# Mutating a nanobody against 3,4-dihydroxy-2-butanone 4-phosphate synthase

A methionine on a helix of the target, 3,4-dihydroxy-2-butanone 4-phosphate synthase from Comamonadaceae, offered this nanobody both a greasy side chain and a backbone to hydrogen-bond with. Every structure and outcome here was computed, and none was measured.

Target sequence: MTSTSEASLASTGASTIEVTLMPEVIAQIAAGKPVLVLDDADRENEADLICAAERITPAVMAMMIRDGSGIVCLCITPDKASELRLRPMVEVNRSRFATAFTQSIEAAHGVTTGVSAKDRVQTIHCALRSTLEHSEIVSPGHVFPLIAKPGGTLERDGHTEAAVDLPWLAGLAPAGVLCELMNPDGTMAKGEQVARFAMEHGLACTTVAAIAAHRRELAASR

Starting nanobody: EVQLVESGGGLVQPGRSLTLSCAASGFTYDFPSMGWYRQAPGKQRELVAAIHSRLKGYADSVKGRFTISRDNAKNSIYLQMNSLRPEDTALYYCALQAFDLDSPSGLSKQYWGQGTQVTVSS

Folding the sequences together gives this model.
């Protein structure tokens, strides 16, 4: 819930974040809604907005740009990265969490500057449609692909892997769009701030660990 | 159209309890946030409690005394108000909020009930 009317400045709701049950998380992903995914406090200690790439709308993208970092990433499998002819951005990845950036991308057609929510959605849909034989994207651009580990969250405890796993669990293409949730003052949203955002917007909230646990449960029941 | 109907308000003595109910209908959102706000005369409307899935939140002034719950089968939320104080006197509103996938701005939609009066006095 948002605070009362746009004029309210003072109301605070104290809340404790509890994860949404995985069937509900999967249903929200299938519907095209963004979900909030937290990683371990000992890792990035961040919450990401994640939406299935196949289902993303300008409304979801606008939220990612406005309420997130604005660094919008398309998380894909290694096979999809090969289809797009994407390579790691750098030869040796020395970043703190080894995040697997490639060169940035943009739709070759149907965009203006490539920056607006509508244009970034177009870029994502063009990337999904592209094959080795027919590419609809160019580089550089304003969408940043990330390559997930082949084993997803079972192999790496990252938001990149969660963003691929969730659409796959929902029966969709194994590709997700993510953007880190921020506070209006430019700090990263944490703890109660994440819970408040989830309540204000009616968003499901889960963790990378919960996704991995769900996958392990499914593998055990085969 | 979305309709929220509150009930359960009334006049009670300090230290007593009330339960507010809100029934929701007419919406297409499958995963809304719902909650209770209150407005005392001359004051701004303030959040009291909210529930979204299993996630619950409370204003500091009511934590430990009020409990929000939901019955998904009845599409209803409840506010159990214990140890009522005169400063809890207010018009209590039910609210529903959900992300609108079709909004180009990405803003969530918010809906309000008509309110139910709670008066705590000797």
């Amino acid at each position: 819930m948002t605070s009362t009317s746009e004029a309210s400045l003072a109301s605070t709701g104290a809340s404790t974040i509890e994860v949404t049950l995985m069937p509900e998380v999967i249903a929200q992903i299938a519907a095209g809604k963004p979900v909030l995914v937290l990683d371990d406090a000992d890792r990035e200690n961040e919450a990401d907005l994640i939406c299935a790439a196949e289902r993303i709308t300008p409304a979801v993208m606008a939220m990612m740009i406005r309420d997130g970092s604005g660094i919008v990433c398309l998380c894909i499998t290694p096979d999809k990265a090969s289809e797009l002819r994407l390579r790691p951005m750098v030869e040796v990845n020395r970043s703190r969490f080894a995040t697997a950036f490639t060169q940035s991308i943009e739709a070759a057609h149907g965009v203006t500057t490539g920056v607006s929510a509508k244009d970034r959605v177009q870029t994502i849909h063009c990337a999904l449609r592209s094959t080795l034989e027919h590419s609809e994207i160019v580089s550089p651009g304003h969408v940043f692909p990330l390559i997930a580990k082949p084993g997803g969250t079972l192999e790496r405890d990252g938001h990149t892997e969660a963003a691929v796993d969730l659409p796959w669990l929902a029966g969709l293409a194994p590709a997700g769009v993510l953007c880190e949730l921020m506070n209006p003052d430019g700090t990263m949203a944490k703890g109660e701030q994440v819970a408040r955002f989830a309540m204000e917007h009616g968003l499901a909230c889960t963790t990378v660990a919960a996704i991995a646990a769900h996958r392990r449960e499914l593998a055990a029941s085969r | 159209e979305v309709q929220l109907v509150e009930s359960g308000g009334g006049l009670v003595q300090p230290g007593r309890s009330l339960t507010l109910s809100c029934a929701a209908s007419g919406f297409t959102y499958d995963f809304p946030s719902m909650g209770w706000y209150r407005q005392a005369p001359g004051k701004q409307r303030e959040l009291v409690a909210a529930i979204h899935s299993r996630l619950k939140g409370y204003a500091d002034s009511v934590k430990g005394r009020f409990t929000i719950s939901r019955d998904n089968a009845k599409n209803s939320i409840y506010l159990q108000m214990n140890s009522l104080r005169p400063e809890d006197t207010a018009l209590y509103y039910c609210a529903l909020q959900a992300f609108d996938l079709d909004s180009p701005s990405g803003l969530s939609k918010q809906y309000w009930g008509q309110g139910t009066q709670v008066t705590v006095s000797s």

Numbering runs sequentially along each chain, without an antibody scheme. Mutated residues belong to the binder, and the partners they touched to the target. Each variant was compared with the template, the best design up to that point.

## Gly106→Tyr

Gly106, in CDR3, hydrogen-bonded through its backbone to target Arg66. Tyrosine brought a large predicted loss. The variant could not be placed reliably, so its contacts were unknown, but the loop may have needed glycine's small size or flexibility.

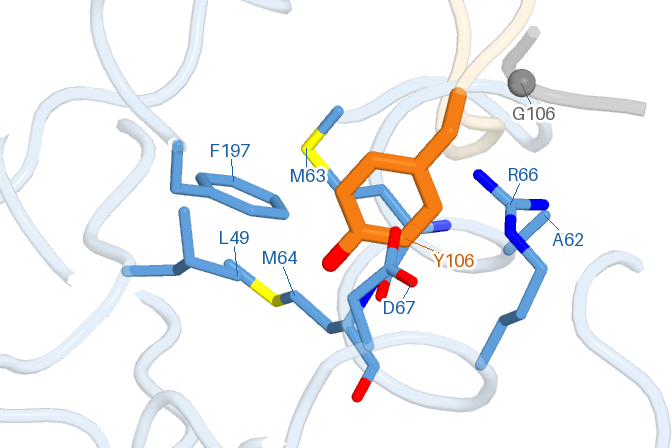
Gly106→Tyr laid onto the template's pose near target Met63 and Arg66, with the old residue gray, the new orange and the target's blue. Here and below, any dashes link polar atoms that lie close in one sampled model; a bond that most other predictions lack is treated as absent in the text.

## His52→Met and Gln97→Lys

His52, in CDR2, lay against target Met199, Gly202 and Leu203 and hydrogen-bonded to Leu203's backbone, while CDR3's Gln97 bonded to Glu200's backbone. Predicted affinity fell. No dependable pose emerged. Methionine could not copy histidine's hydrogen bond, a possible cause, though neither mutation was tested alone.

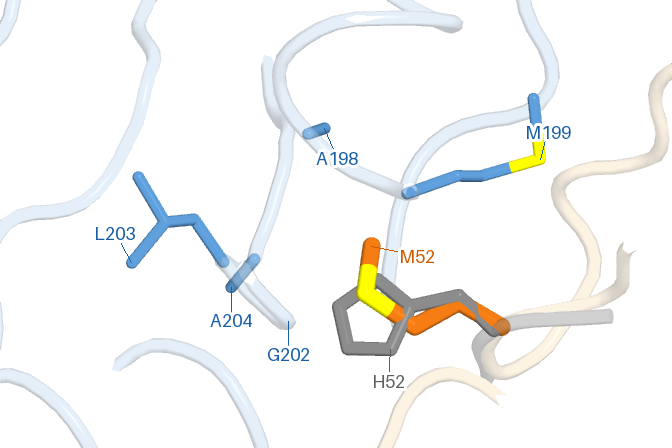
His52→Met beside target Met199, Gly202 and Leu203.

## Asp30→Pro and Ala98→Val

Asp30, in CDR1, formed a salt bridge with target Lys33, and CDR3's Ala98 grazed His201. This variant was expected to be a much weaker binder. Its placement was uncertain. Proline removed the charge and valine added bulk, and either could have mattered.

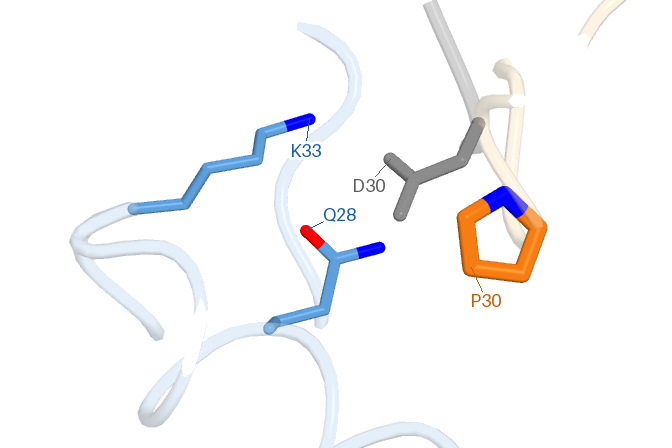
Asp30→Pro near target Gln28 and Lys33.

## Phe31→Asn

CDR1's Phe31 rested on target Thr20, Glu24, Gln28 and Ala204. Asparagine was computed to be highly unfavorable. No clear binding mode remained, probably because a small amide could not replace the ring's broad packing surface.

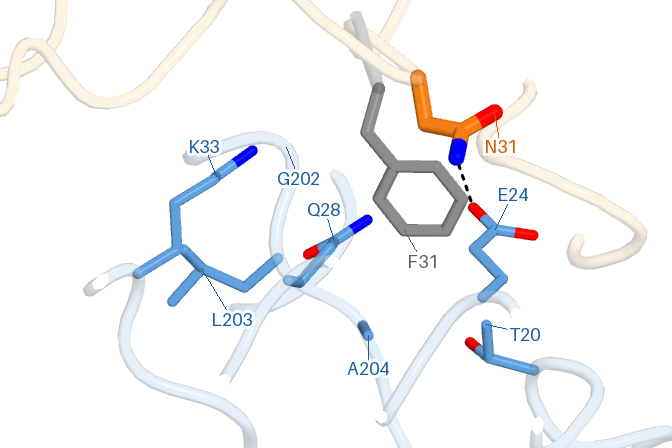
Phe31→Asn among target Thr20, Glu24, Gln28 and Ala204.

## Leu96→Val and Phe99→Lys

In CDR3, Leu96 had no lasting partner, whereas Phe99 nestled among target Pro34, Ala59, Val60 and Met63 and bonded backbone to backbone with His201. Predicted affinity fell sharply. The pose was unresolved. Putting a charge into that hydrophobic patch seemed the likelier cause.

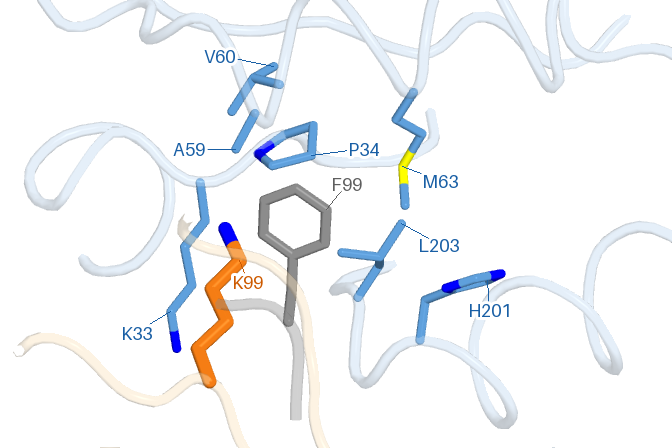
Phe99→Lys overlaid on the template's pose near target Pro34, Val60 and Met63.

## Ser33→Arg and His52→Met

CDR1's Ser33 hydrogen-bonded to the backbone of target Met199, as His52 did to Leu203's. By the model, the variant was far less likely to bind. It had no trustworthy pose. Both bonds were at risk, and arginine may have been too long for serine's place.

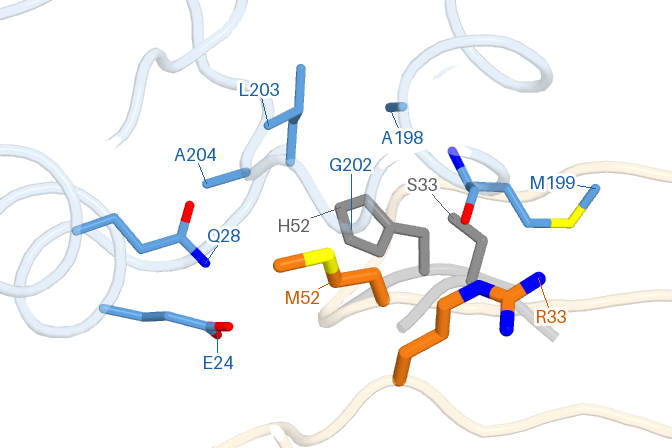
Ser33→Arg and His52→Met around target Met199 and Leu203.

## Arg54→Leu and Tyr58→Asn

In CDR2, Arg54 hydrogen-bonded to the backbone of target Val19, while Tyr58 made no consistent contact. A large predicted loss followed. New contacts could not be assigned, but leucine's side chain cannot donate a hydrogen bond, which plausibly contributed.

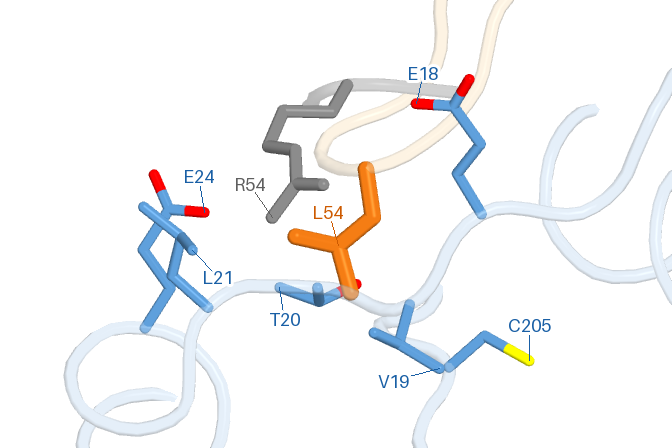
Arg54→Leu superimposed on the template's pose near target Glu18 and Val19.

## Ile51→Glu and Phe99→Val

CDR2's Ile51 only brushed target Met199, and Phe99 covered the patch around Val60. The pair was computed to be strongly unfavorable. No convincing complex formed. Valine was perhaps too short for the patch, and glutamate may have disturbed the nanobody's own packing.

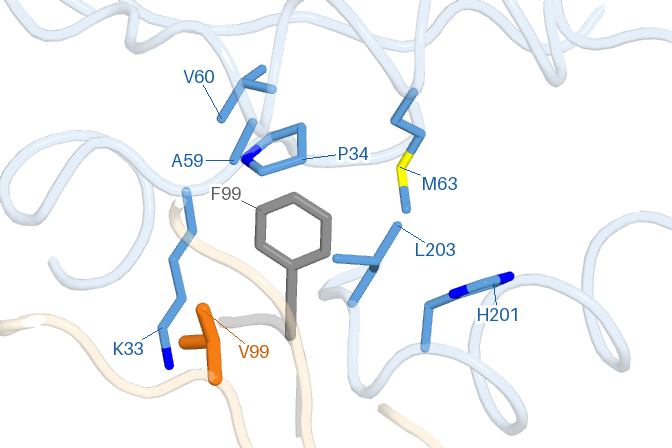
Phe99→Val laid onto the template's pose beside target Pro34, Val60 and Met63.

## Phe31→Ser and Gly106→Tyr

Phe31 leaned on the surface around target Glu24, and Gly106 bonded to Arg66. Predicted affinity dropped steeply, leaving the pose in doubt. The tyrosine had been very costly alone, so serine's share could not be judged.

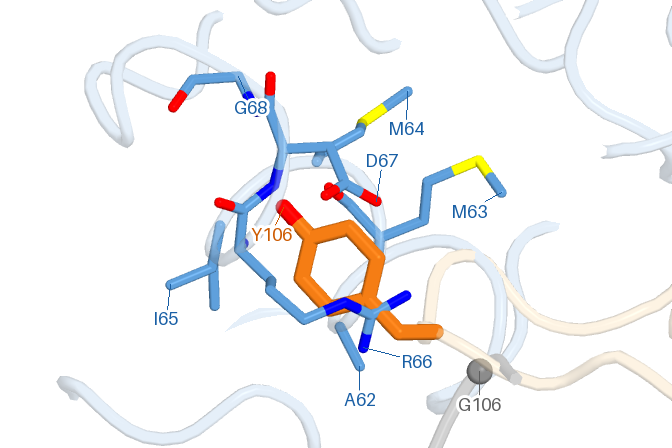
Gly106→Tyr overlaid on the template's pose by target Met63, Arg66 and Asp67.

## Arg54→Lys and Phe99→Val

Arg54 reached target Val19's backbone, and Phe99 met the patch around Val60. A far weaker binder was expected. With no reliable pose, the cause stayed open, but keeping the charge at one position and hydrophobicity at the other apparently did not suffice.

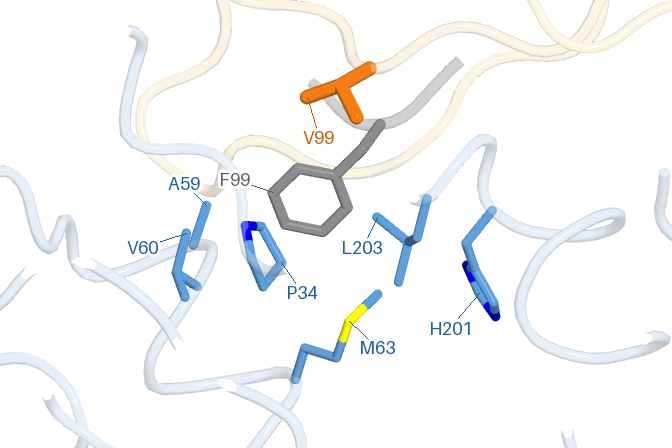
Phe99→Val set onto the template's pose among target Pro34, Met63 and Leu203.

## Gly57→Leu

Gly57, in CDR2, made only glancing contact with target Met199. Leucine produced a large predicted gain, and this variant became the template. Leu57 packed against target Glu192, Ala195, Arg196 and Met199, while the pose shifted and binder His52 lost its packing against Leu203. Leucine probably covered helix surface that glycine left bare, including the hydrocarbon stems of the charged residues.

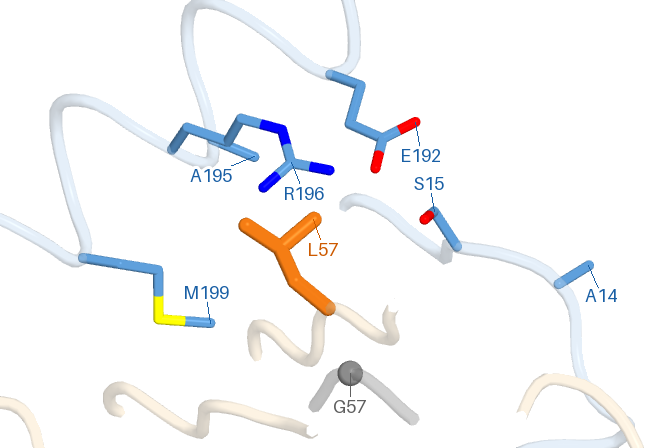
Gly57→Leu against target Glu192, Ala195, Arg196 and Met199.

## Ala50→Tyr and Leu55→Asn

Both CDR2 residues touched target Met199, and Leu55 also met Ala195. Binding became much less likely, by the model. Tyr50 and Asn55 still contacted Met199, Asn55 touched Glu18 and hydrogen-bonded to its backbone, and binder His52 regained its packing with Leu203. However, binder Asp30 lost its salt bridge to Lys33, along with its proximity to like-charged Glu24, and Leu57 left Glu192. Added bulk or polarity beside the methionine may have unsettled the wider interface.

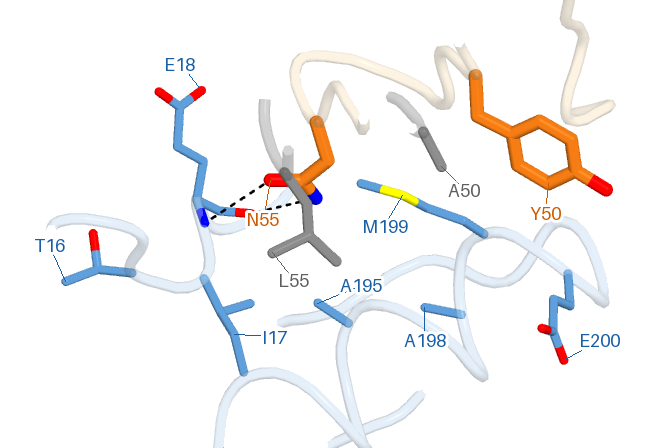
Ala50→Tyr and Leu55→Asn near target Glu18, Ala195 and Met199.

## Tyr58→Asn and Gln110→Glu

Tyr58 now skimmed target Glu192, and CDR3's Gln110 had no regular partner. Predicted affinity rose, and both mutations joined the template. Neither new residue held a steady contact, and binder Ser105 and Gly106 lost their backbone bonds to target Arg66, so the contacts did not explain the gain. The result did suggest that Arg54→Leu had driven the earlier loss involving Asn58.

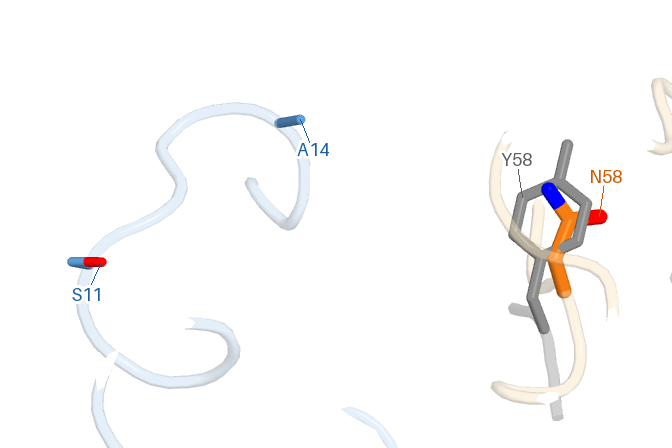
Tyr58→Asn with target Ser11 and Ala14.

## Gln97→Lys and Ser108→Thr

In CDR3, Gln97 lay against target Glu200, while Ser108 touched and hydrogen-bonded to His201. The variant was expected to be a stronger binder and became the template. Both new residues kept those contacts, though binder Leu57 slipped off Ala195. Lysine may have complemented Glu200's charge, although no salt bridge appeared, or threonine's branch may have steadied the loop. Lys97's acceptance here cast suspicion on His52→Met in their earlier pairing.

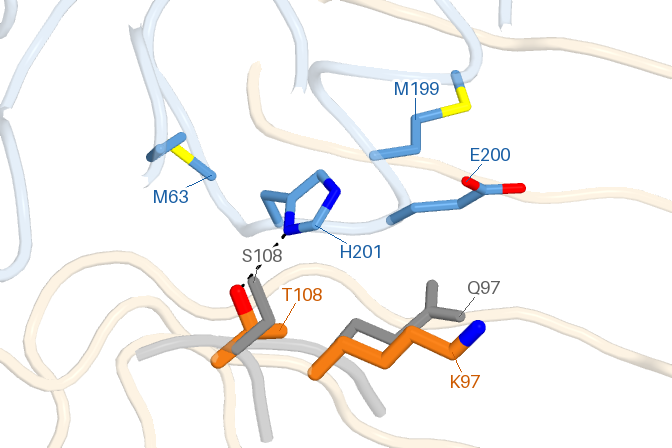
Gln97→Lys and Ser108→Thr beside target Glu200 and His201.

## Leu57→Arg and Phe99→His

Leu57 rested on target Glu192, Arg196 and Met199, and Phe99 on Lys33, Pro34, Val60, Met63, His201 and Leu203. The predicted loss was large, and the template stood. No credible pose was found. Both mutations put polar groups where hydrophobic ones had packed, so either could have been responsible.

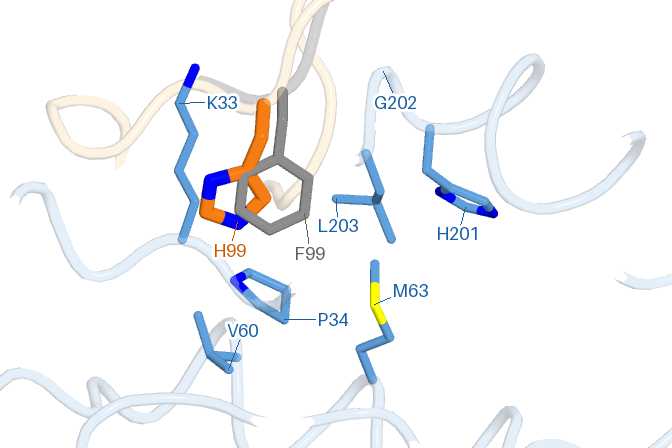
Phe99→His among target Pro34, Val60, Met63 and His201.

## The resulting design and the target's preferences

The best design carried Gly57→Leu, Tyr58→Asn, Gln97→Lys, Ser108→Thr and Gln110→Glu. It had a confidently modelled interface and a large predicted gain over the start.

Final nanobody: EVQLVESGGGLVQPGRSLTLSCAASGFTYDFPSMGWYRQAPGKQRELVAAIHSRLKLNADSVKGRFTISRDNAKNSIYLQMNSLRPEDTALYYCALKAFDLDSPSGLTKEYWGQGTQVTVSS

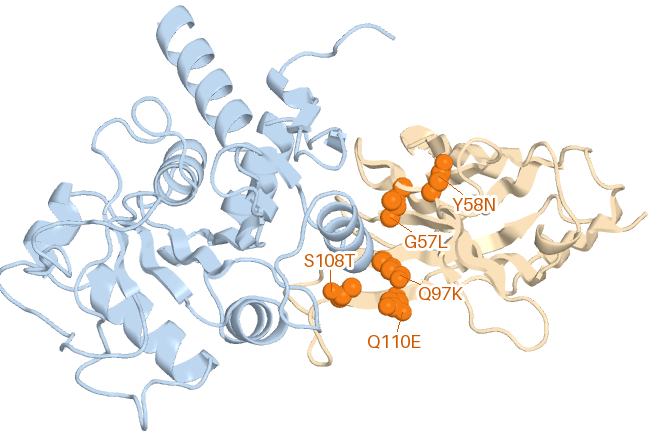
The final complex, with the target pale blue, the binder pale orange and side chains that differ from the start as orange spheres.

The predictions favored a binder with hydrophobic side chains in three places: Phe31 near target Glu24 and Ala204, Phe99 in the patch around target Val60, and Leu57 on the helix bearing target Met199. Single mutations supported positions 31 and 57, whereas position 99 was only ever changed alongside another.

Around these, the favored binder kept Ser33, His52 and Arg54 hydrogen-bonding to target backbone, with salt bridges from Asp30 to target Lys33 and from Arg54 to target Glu18. Small Ala50 and nonpolar Leu55 lay against the helix, and Lys97 and Thr108 were favored together beside target Glu200 and His201. The predictions argued against tyrosine at binder position 106 and against smaller or polar replacements for either phenylalanine. On paired evidence alone, they also disfavored giving up the side-chain bonds to target backbone, or adding bulk at position 50 and polarity at position 55.